The binder covered a largely hydrophobic patch on the ferrous iron transport protein FeoB from Bacillota, formed by helical side chains and bordered by glutamates and loops.

Target sequence, possibly a single domain: MNTKNSITTNDKKVYLVGSPNVGKSVIFNYLTDSYALVSNYPGTTVELSTGKILIEGQVVRLIDTPGIYSLYFPISEEEKVTRKVLMTGNPDLVIHVIDAKNIEKMLVMTFELLELGYNLILVLNIIDEAKKLGISINTELLSNILGIPVVGTVSITGQGMRELFFLISKMVI

Starting minibinder, 72 residues: DEAEREYREILARASALLANIRDDATPEELDEQEARLRELIDILERRGDPAGDGLVRRLRAALEEVERRRRR

Computed backbone of the complex, before any changes:
Amino acid sequence: MNTKNSITTNDKKVYLVGSPNVGKSVIFNYLTDSYALVSNYPGTTVELSTGKILIEGQVVRLIDTPGIYSLYFPISEEEKVTRKVLMTGNPDLVIHVIDAKNIEKMLVMTFELLELGYNLILVLNIIDEAKKLGISINTELLSNILGIPVVGTVSITGQGMRELFFLISKMVI
Amino acid sequence: DEAEREYREILARASALLANIRDDATPEELDEQEARLRELIDILERRGDPAGDGLVRRLRAALEEVERRRRR
């Protein structure tokens, strides 16, 4: 099965991208209005999860990709699958989820995504813990410099998730 | 291969610079940020690789903000 056929319509497609353990799956579950459809990427044991978001009566497909640290320098088979899914999927929107505590390292892939020209939102998840560690991030300033929306979230409590949903709606509808 | 490794290091440096742009930066921190931004822009411009043009634009936007804050 290929990812295009598993989506099955002309619905807008939103891809969640990020490294392991940044809370990406929690964000996926928060956003989706349906049970996830889980399938393997063709020719691999690498799983992809697809859900639906209902926005103004329209179905938007939400694709949760395997964890990846770099699009340019993938190491694992999972990372190579994520790269291929993004390169061939024609995303209408990419959401890059990072752990705000590790912004110094994780912002690298945001630059790679920007260079590839995706319509992009940056999510700085676990921002409450980053603040407790003295990592103070000016999201408005970062947004202006990067030229994309930047949202701080605490996905386990739902903080910032309404703003994220609004941005998705605005950028794909 | 060596160009690939160099670009990875440039991306890592850019990531760290932008991650550390803070509301509470001291004048000394702003001076350091400005110097490191200028250095990285110079490196990218000397490489001449069009793949880095978007990064240069973003680093210049960051530099303008640092300079603006320095004048306050």
């Amino acid at each position: 099965m290929n990812t295009k056929n598993s989506i099955t319509t002309n619905d807008k497609k939103v891809y969640l991208v990020g490294s392991p353990n940044v809370g990406k799956s929690v964000i996926f579950n928060y956003l989706t209005d349906s049970y996830a459809l889980v399938s393997n990427y063709p020719g691999t044991t690498v799983e992809l999860s697809t859900g639906k978001i209902l926005i103004e009566g329209q179905v938007v497909r939400l694709i949760d990709t395997p964890g990846i640290y770099s699009l340019y320098f993938p190491i694992s088979e999972e990372e190579k699958v994520t790269r291929k899914v993004l390169m061939t999927g024609n995303p209408d929107l990419v959401i890059h989820v990072i752990d705000a505590k590790n912004i110094e390292k994780m912002l690298v892939m945001t630059f790679e995504l920007l260079e590839l020209g995706y319509n992009l939102i940056l999510v700085l998840n676990i921002i409450d813990e980053a603040k407790k560690l003295g990592i103070s991030i000016n999201t408005e300033l970062l947004s202006n410099i990067l030229g994309i929306p930047v949202v701080g979230t605490v996905s386990i409590t739902g903080q910032g998730m309404r703003e994220l949903f609004f941005l998705i709606s605005k950028m794909v509808i | 291969d060596e160009a690939e490794r160099e670009y990875r290091e440039i991306l890592a440096r850019a990531s760290a610079l932008l991650a550390n742009i803070r509301d509470d930066a001291t004048p000394e921190e702003l001076d350091e940020q400005e110097a490191r931004l200028r250095e990285l822009i110079d490196i990218l411009e000397r490489r001449g690789d069009p793949a880095g043009d978007g990064l240069v634009r973003r680093l210049r936007a960051a530099l303008e903000e640092v300079e603006r804050r320095r004048r306050r």

All structures and outcomes here, whether gains, losses or no change, are computational predictions rather than measurements.

In the starting complex, the binder's L11, A14, L18 and L55 surrounded the target's F111. Binder helix 1 ran from the target's F73 to its I103, with Y7 and N20 hydrogen-bonding to the target's E115 and E104. The following loop reached the target's G134 and N138, and helix 3 covered its L114, L141, I145 and L146. Each step applied swaps to the binder and was compared with the template, the best design up to that point.

D23→T + A62→I made binding far less likely, by the model. In the template, the loop residue D23 hydrogen-bonded to the target's N138, and A62 in helix 3 lay against the target's I145. The variant could not be placed reliably, so a lost polar anchor and crowding by isoleucine remained only possible explanations.

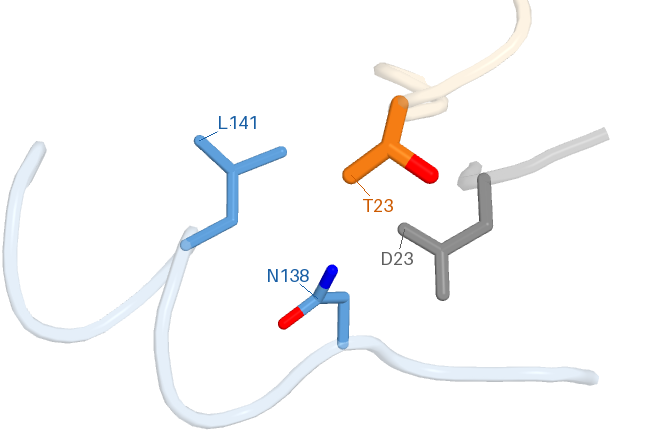
D23→T near the target's N138 and L141, with the old side chain gray, the new one orange and target residues blue. In every panel, a dashed line is a polar contact in that particular model; some don't hold up in repeat predictions, and the text doesn't count them.

R8→F + S15→M + I21→D was predicted to destabilize the complex. The binder shifted: position 15 left the target's E104, L107 and V108 for F111, L142, I145 and L146, while position 8 moved from F73 to F111, E112 and E115. D21 formed a backbone hydrogen bond with the target's S136, but Y7 lost its bond to E115. Methionine may have been too long for the serine's original site.

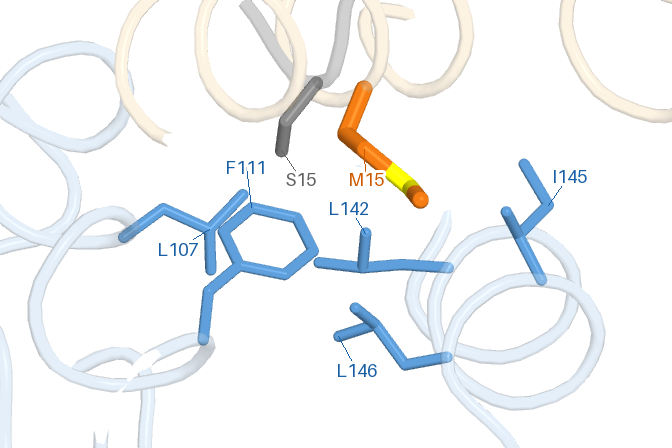
S15→M with the target's L107, F111, L142, I145 and L146, the old binder overlaid on the new pose.

E4→D + N20→K + A62→L left the predicted stability about the same. The shorter D4 still met the target's F73, whereas K20 gave up the hydrogen bond to E104 and L62 only grazed I145. The binder's L11 and L18 gained contacts with the target's Y72, L107 and L142, which may have offset those losses.

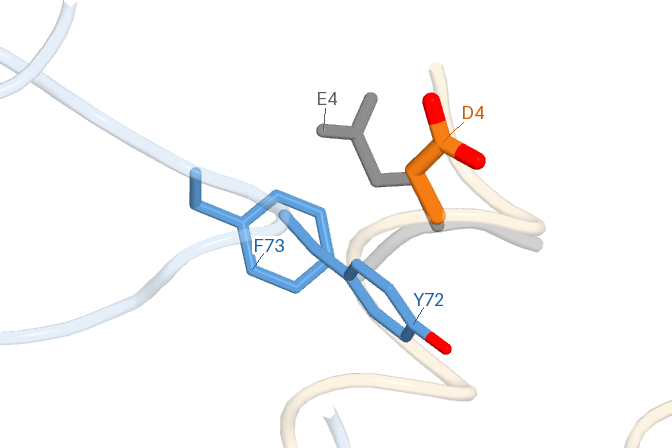
E4→D beside the target's Y72 and F73.

With R8→K + A14→V, the design was less likely to bind, by the model. Both helix 1 positions kept their target partners, F73 and F111 respectively, while the binder's R22 lost its hydrogen bond to the G134 backbone. These small differences did not clearly explain the result, although β-branched valine suits a helix less well than alanine.

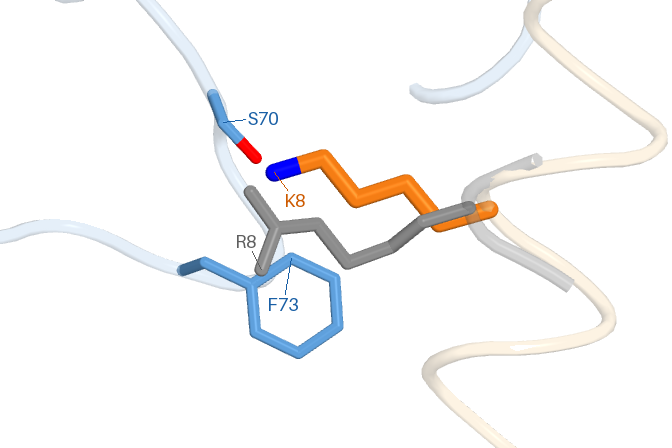
R8→K near the target's S70 and F73.

L11→N + E65→M was predicted to destabilize the complex severely. N11 remained against the target's V108 and F111, putting a short polar amide where leucine had supplied a hydrocarbon surface. In helix 3, M65 kept the target's L141 and added N144 and I145, while R22 again lost its backbone bond. Burying the amide without a hydrogen-bond partner was a plausible cost, though it was not tested alone.

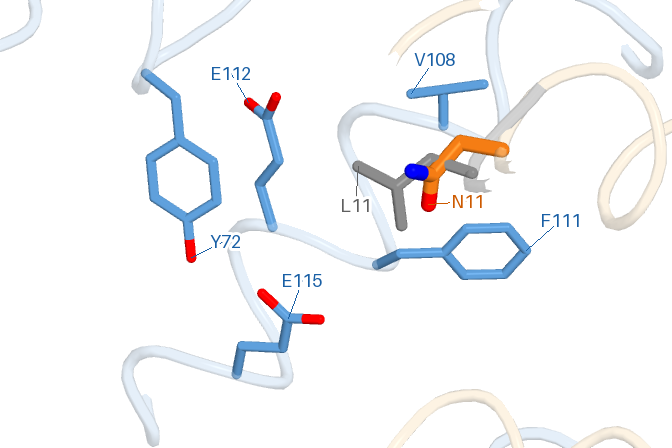
L11→N among the target's Y72, V108, F111, E112 and E115.

For E4→P + L11→F + R69→Y, the modelled likelihood of binding fell sharply. F11 left the target's V108 and lay against F111, E112 and E115, and the binder lost the hydrogen bonds from Y7 to E115 and from S15 to the E104 backbone. P4 moved from the target's F73 to Y72, and the new tyrosine in helix 3 settled against L141. The rigid phenyl ring, the proline or both may have unseated helix 1.

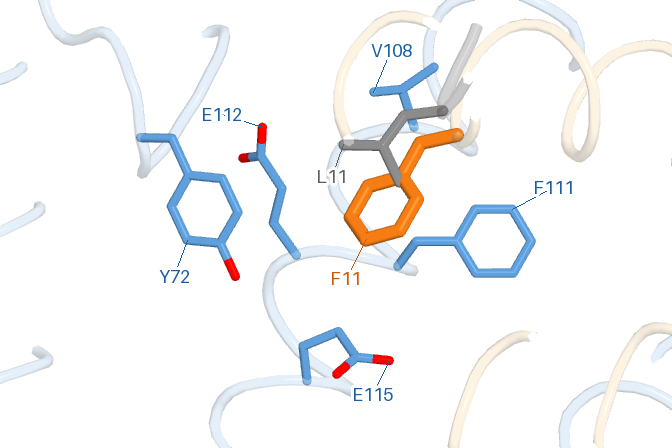
L11→F with the target's Y72, V108, F111, E112 and E115.

L18→M + R22→L + A61→L had no appreciable effect on predicted stability. M18 added the target's L107 to its contacts with F111 and I145. In the loop, L22 traded the hydrogen bond to G134 for nonpolar contact with the target's I137, L141 and L142. L61 reached the target's I145 as the neighboring A62 withdrew from it, so some of the new packing simply replaced old packing.

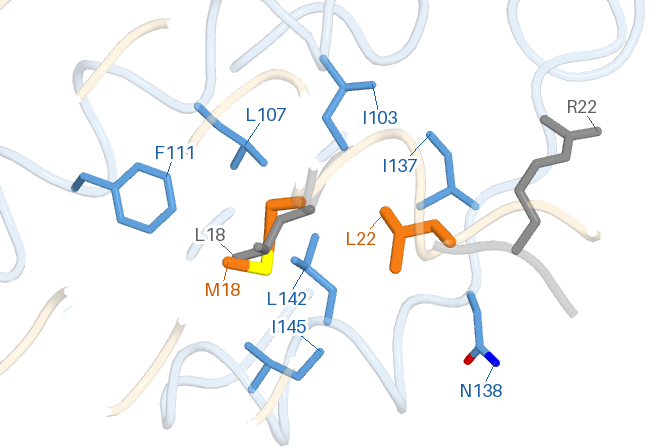
L18→M and R22→L with the target's I103, L107, F111, I137, N138, L142 and I145.

S15→A + E65→W made the design more likely to bind, by the model, and it became the template. Serine had hydrogen-bonded to the target backbone at E104 and V108. Alanine gave up those bonds, kept L107 and V108 and gained F111, suggesting that a small, helix-favoring methyl group suited this nonpolar site. W65 covered the target's L141 with an aromatic ring in place of a charged side chain, while the binder's I21 and R22 let go of L141 and G134. The shares of the two swaps could not be separated.

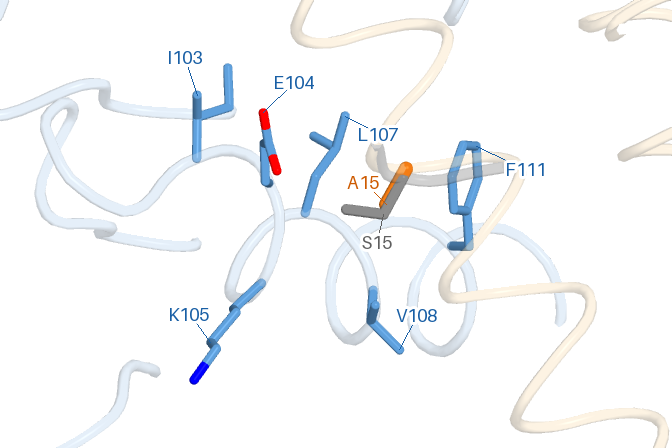
S15→A with the target's I103, E104, K105, L107, V108 and F111.

A large predicted destabilization came from R8→T + A15→L + L18→M. No dependable arrangement of the chains emerged to compare with the template, in which these positions met the target's F73, L107, V108, F111 and I145. M18 had already appeared in a neutral variant, which cast more suspicion on the other swaps. Leucine at 15, like methionine earlier, may have exceeded the available space.

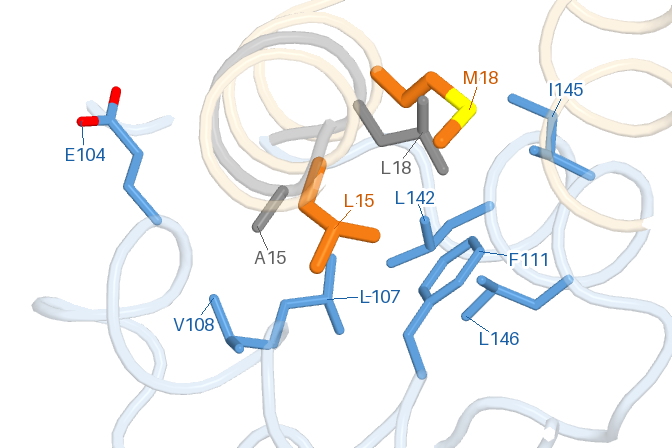
A15→L and L18→M with the target's E104, L107, V108, F111, L142, I145 and L146.

A19→F + A62→L lowered the modelled chance of binding. F19 retained the target's I103 and E104 and extended to I135, and L62 stayed on I145. However, the binder's A15 lost contact with V108, N20 lost its hydrogen bond to E104, and D23 no longer rested against N138. The added bulk may have pushed the end of helix 1 out of position.

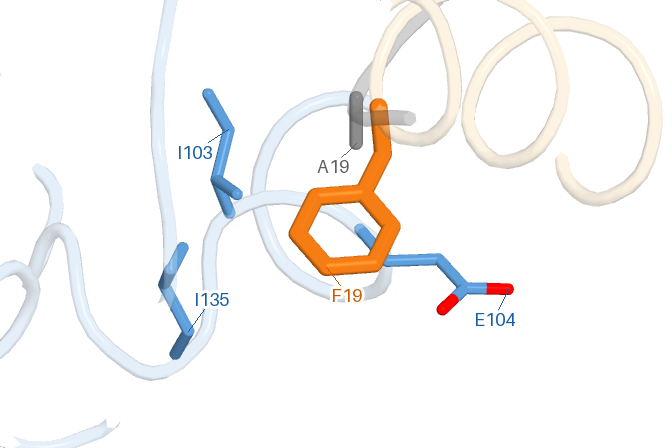
A19→F beside the target's I103, E104 and I135.

The Y7→L + A51→R + L55→A variant was much less likely to bind, by the model. L7 could not reproduce tyrosine's hydrogen bond to the target's E115 and merely brushed F73. R51 in helix 3 lay against the target's Y72 and F73, and the binder's D53 came close to the like-charged E115, although G54 gained a backbone bond there. A55 still touched the target's F111, but L11 no longer did. Thinner cover over F111 and charge repulsion probably both contributed.

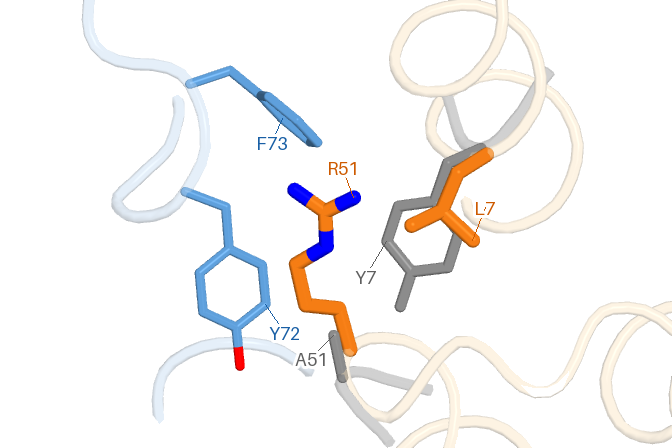
A51→R and Y7→L near the target's Y72 and F73, the old binder overlaid on the new pose.

A14→Y + R58→I was predicted to be strongly destabilizing. In the template, A14 sat against the target's F111, while R58 in helix 3 lay along L114 and L146 and hydrogen-bonded to the L146 backbone. Isoleucine cannot form that side-chain bond, and tyrosine needs far more room than alanine. The variant's placement was too uncertain to show which mattered.

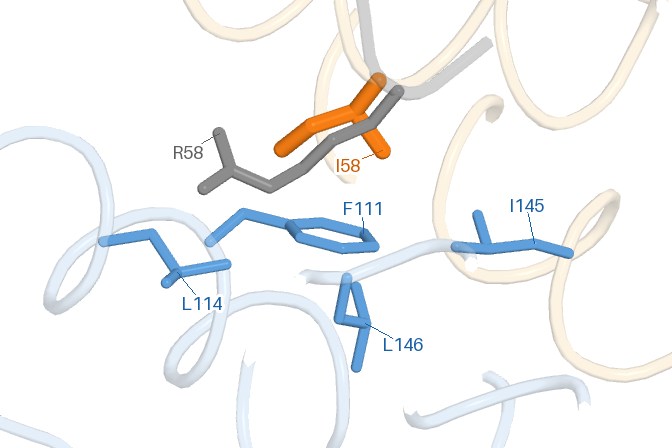
R58→I with the target's F111, L114, I145 and L146.

A19→E + A51→R reduced the likelihood of binding, by the model. E19 kept the target's I103 and E104 as neighbors but brought its negative charge close to that of E104. The binder's N20 lost its hydrogen bond there, and A15 slipped off the target's V108 and F111. R51 touched the target's E115 without forming a salt bridge. Repulsion was a reasonable explanation, but the similar losses with F19 suggested that size mattered too.

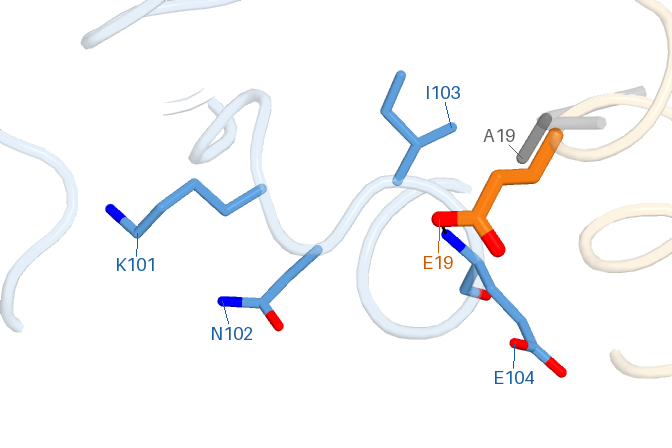
A19→E near the target's K101, N102, I103 and E104.

The complex was predicted to be destabilized by Y7→Q + L11→I. Q7 scarcely reached the target's E115 and made no hydrogen bond to it. I11 retained only F111, where leucine had also met the target's Y72 and V108, and the binder's E4 and A14 lost F73 and F111 respectively. Both replacements have less reach, which apparently loosened this part of helix 1.

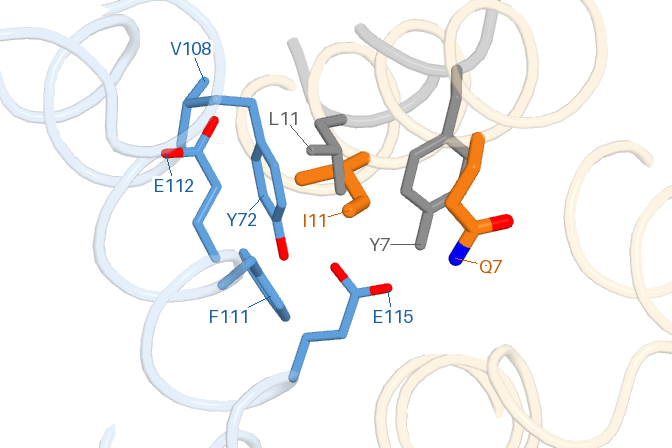
L11→I and Y7→Q with the target's Y72, V108, F111, E112 and E115.

E4→A + L18→I + A61→V was predicted to stabilize the complex and was carried forward as the template. A4 preserved the contact with the target's F73, I18 added L107 to F111 and I145, and V61 closed on I145, which alanine had hardly reached. The binder's I21 and R22 regained L141 and G134, while L11 lost V108 and A14 lost F111. Closer nonpolar packing around the target's L107 and I145 may explain the gain, though no swap was isolated.

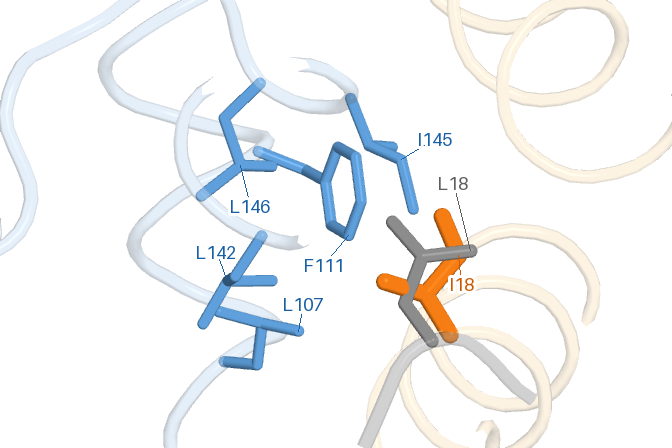
L18→I among the target's L107, F111, L142, I145 and L146.

After A16→S + I21→L, the design was about as likely to bind as the template, by the model. S16 in helix 1 gained a hydrogen bond to the target's E104 as N20 lost its own, so one donor effectively replaced another. L21 lay against the target's L141 just as isoleucine had.

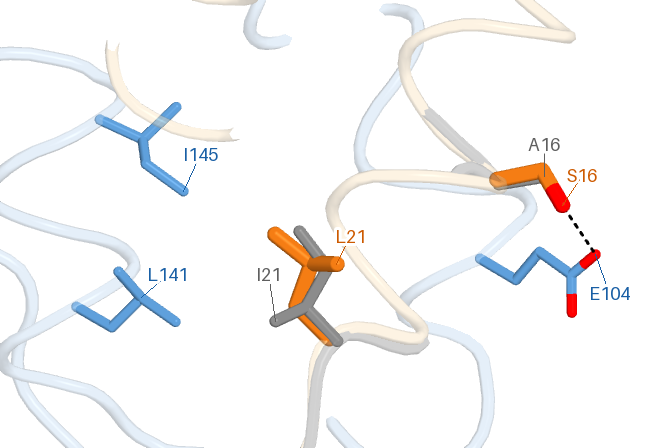
I21→L and A16→S with the target's E104, L141 and I145.

L11→R + A16→S was predicted to be roughly neutral. Leucine had touched only the target's Y72 in this template, whereas R11 also reached F111 and E112 and formed a salt bridge with E115. The binder's Y7 lost its bond to E115, and S16 again took over E104 from N20. Unlike asparagine, arginine can lay a long aliphatic stem on a nonpolar surface while carrying its charge to an acidic edge, which may be why it was tolerated.

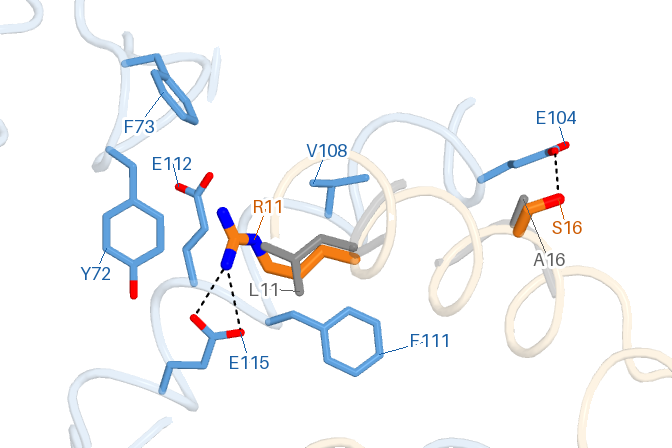
L11→R and A16→S with the target's Y72, F73, E104, V108, F111, E112 and E115.

R8→V + W65→L barely altered the modelled likelihood of binding. V8 kept the target's F73 and added Y72, and the binder's A4, R5 and Y7 gained contacts with the same aromatic pair. L65 moved from the target's L141 to I145, while R58 lost I145 and R22 lost its bond to G134. Gains at one end of the interface may have balanced losses at the other.

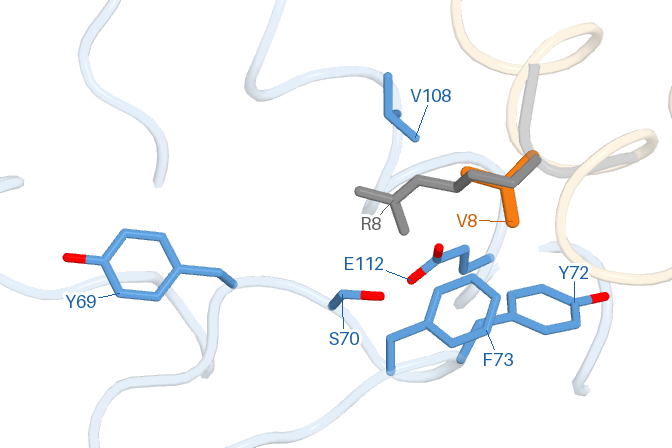
R8→V with the target's Y69, S70, Y72, F73, V108 and E112.

The best design overall carried E4→A + S15→A + L18→I + A61→V + E65→W. By the model, it was more likely to bind than the starting design, and its interface was predicted with confidence.

Final sequence: DEAAREYREILARAAALIANIRDDATPEELDEQEARLRELIDILERRGDPAGDGLVRRLRVALEWVERRRRR

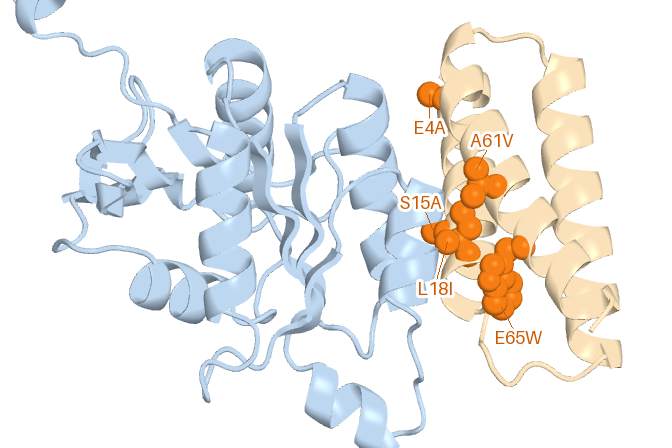
The whole final complex, with the target pale blue, the binder pale orange and side chains that differ from the start as orange spheres.

Taken together, the predictions favored close nonpolar cover of the target's L107, V108, F111, L141 and I145, with the caveat that every swap was tested in combination. On the binder, this meant alanine at 15, isoleucine at 18, leucine at 55, valine at 61 and a hydrophobic residue at 65, either tryptophan or leucine. Position 11 accommodated leucine or an arginine able to reach the target's E115. Position 4, beside the target's F73, needed no more than alanine.

The favored designs also supplied partners for the target's polar rim: Y7 or R11 for E115, N20 or S16 for E104, D23 for N138 and R58 for the L146 backbone. The bond from the binder's R22 to G134 appeared dispensable. The predictions argued against larger side chains at binder positions 14, 15 and 19, against asparagine, phenylalanine or isoleucine at 11, against removing Y7 without another partner for the target's E115, and against placing acidic residues next to its E104 or E115.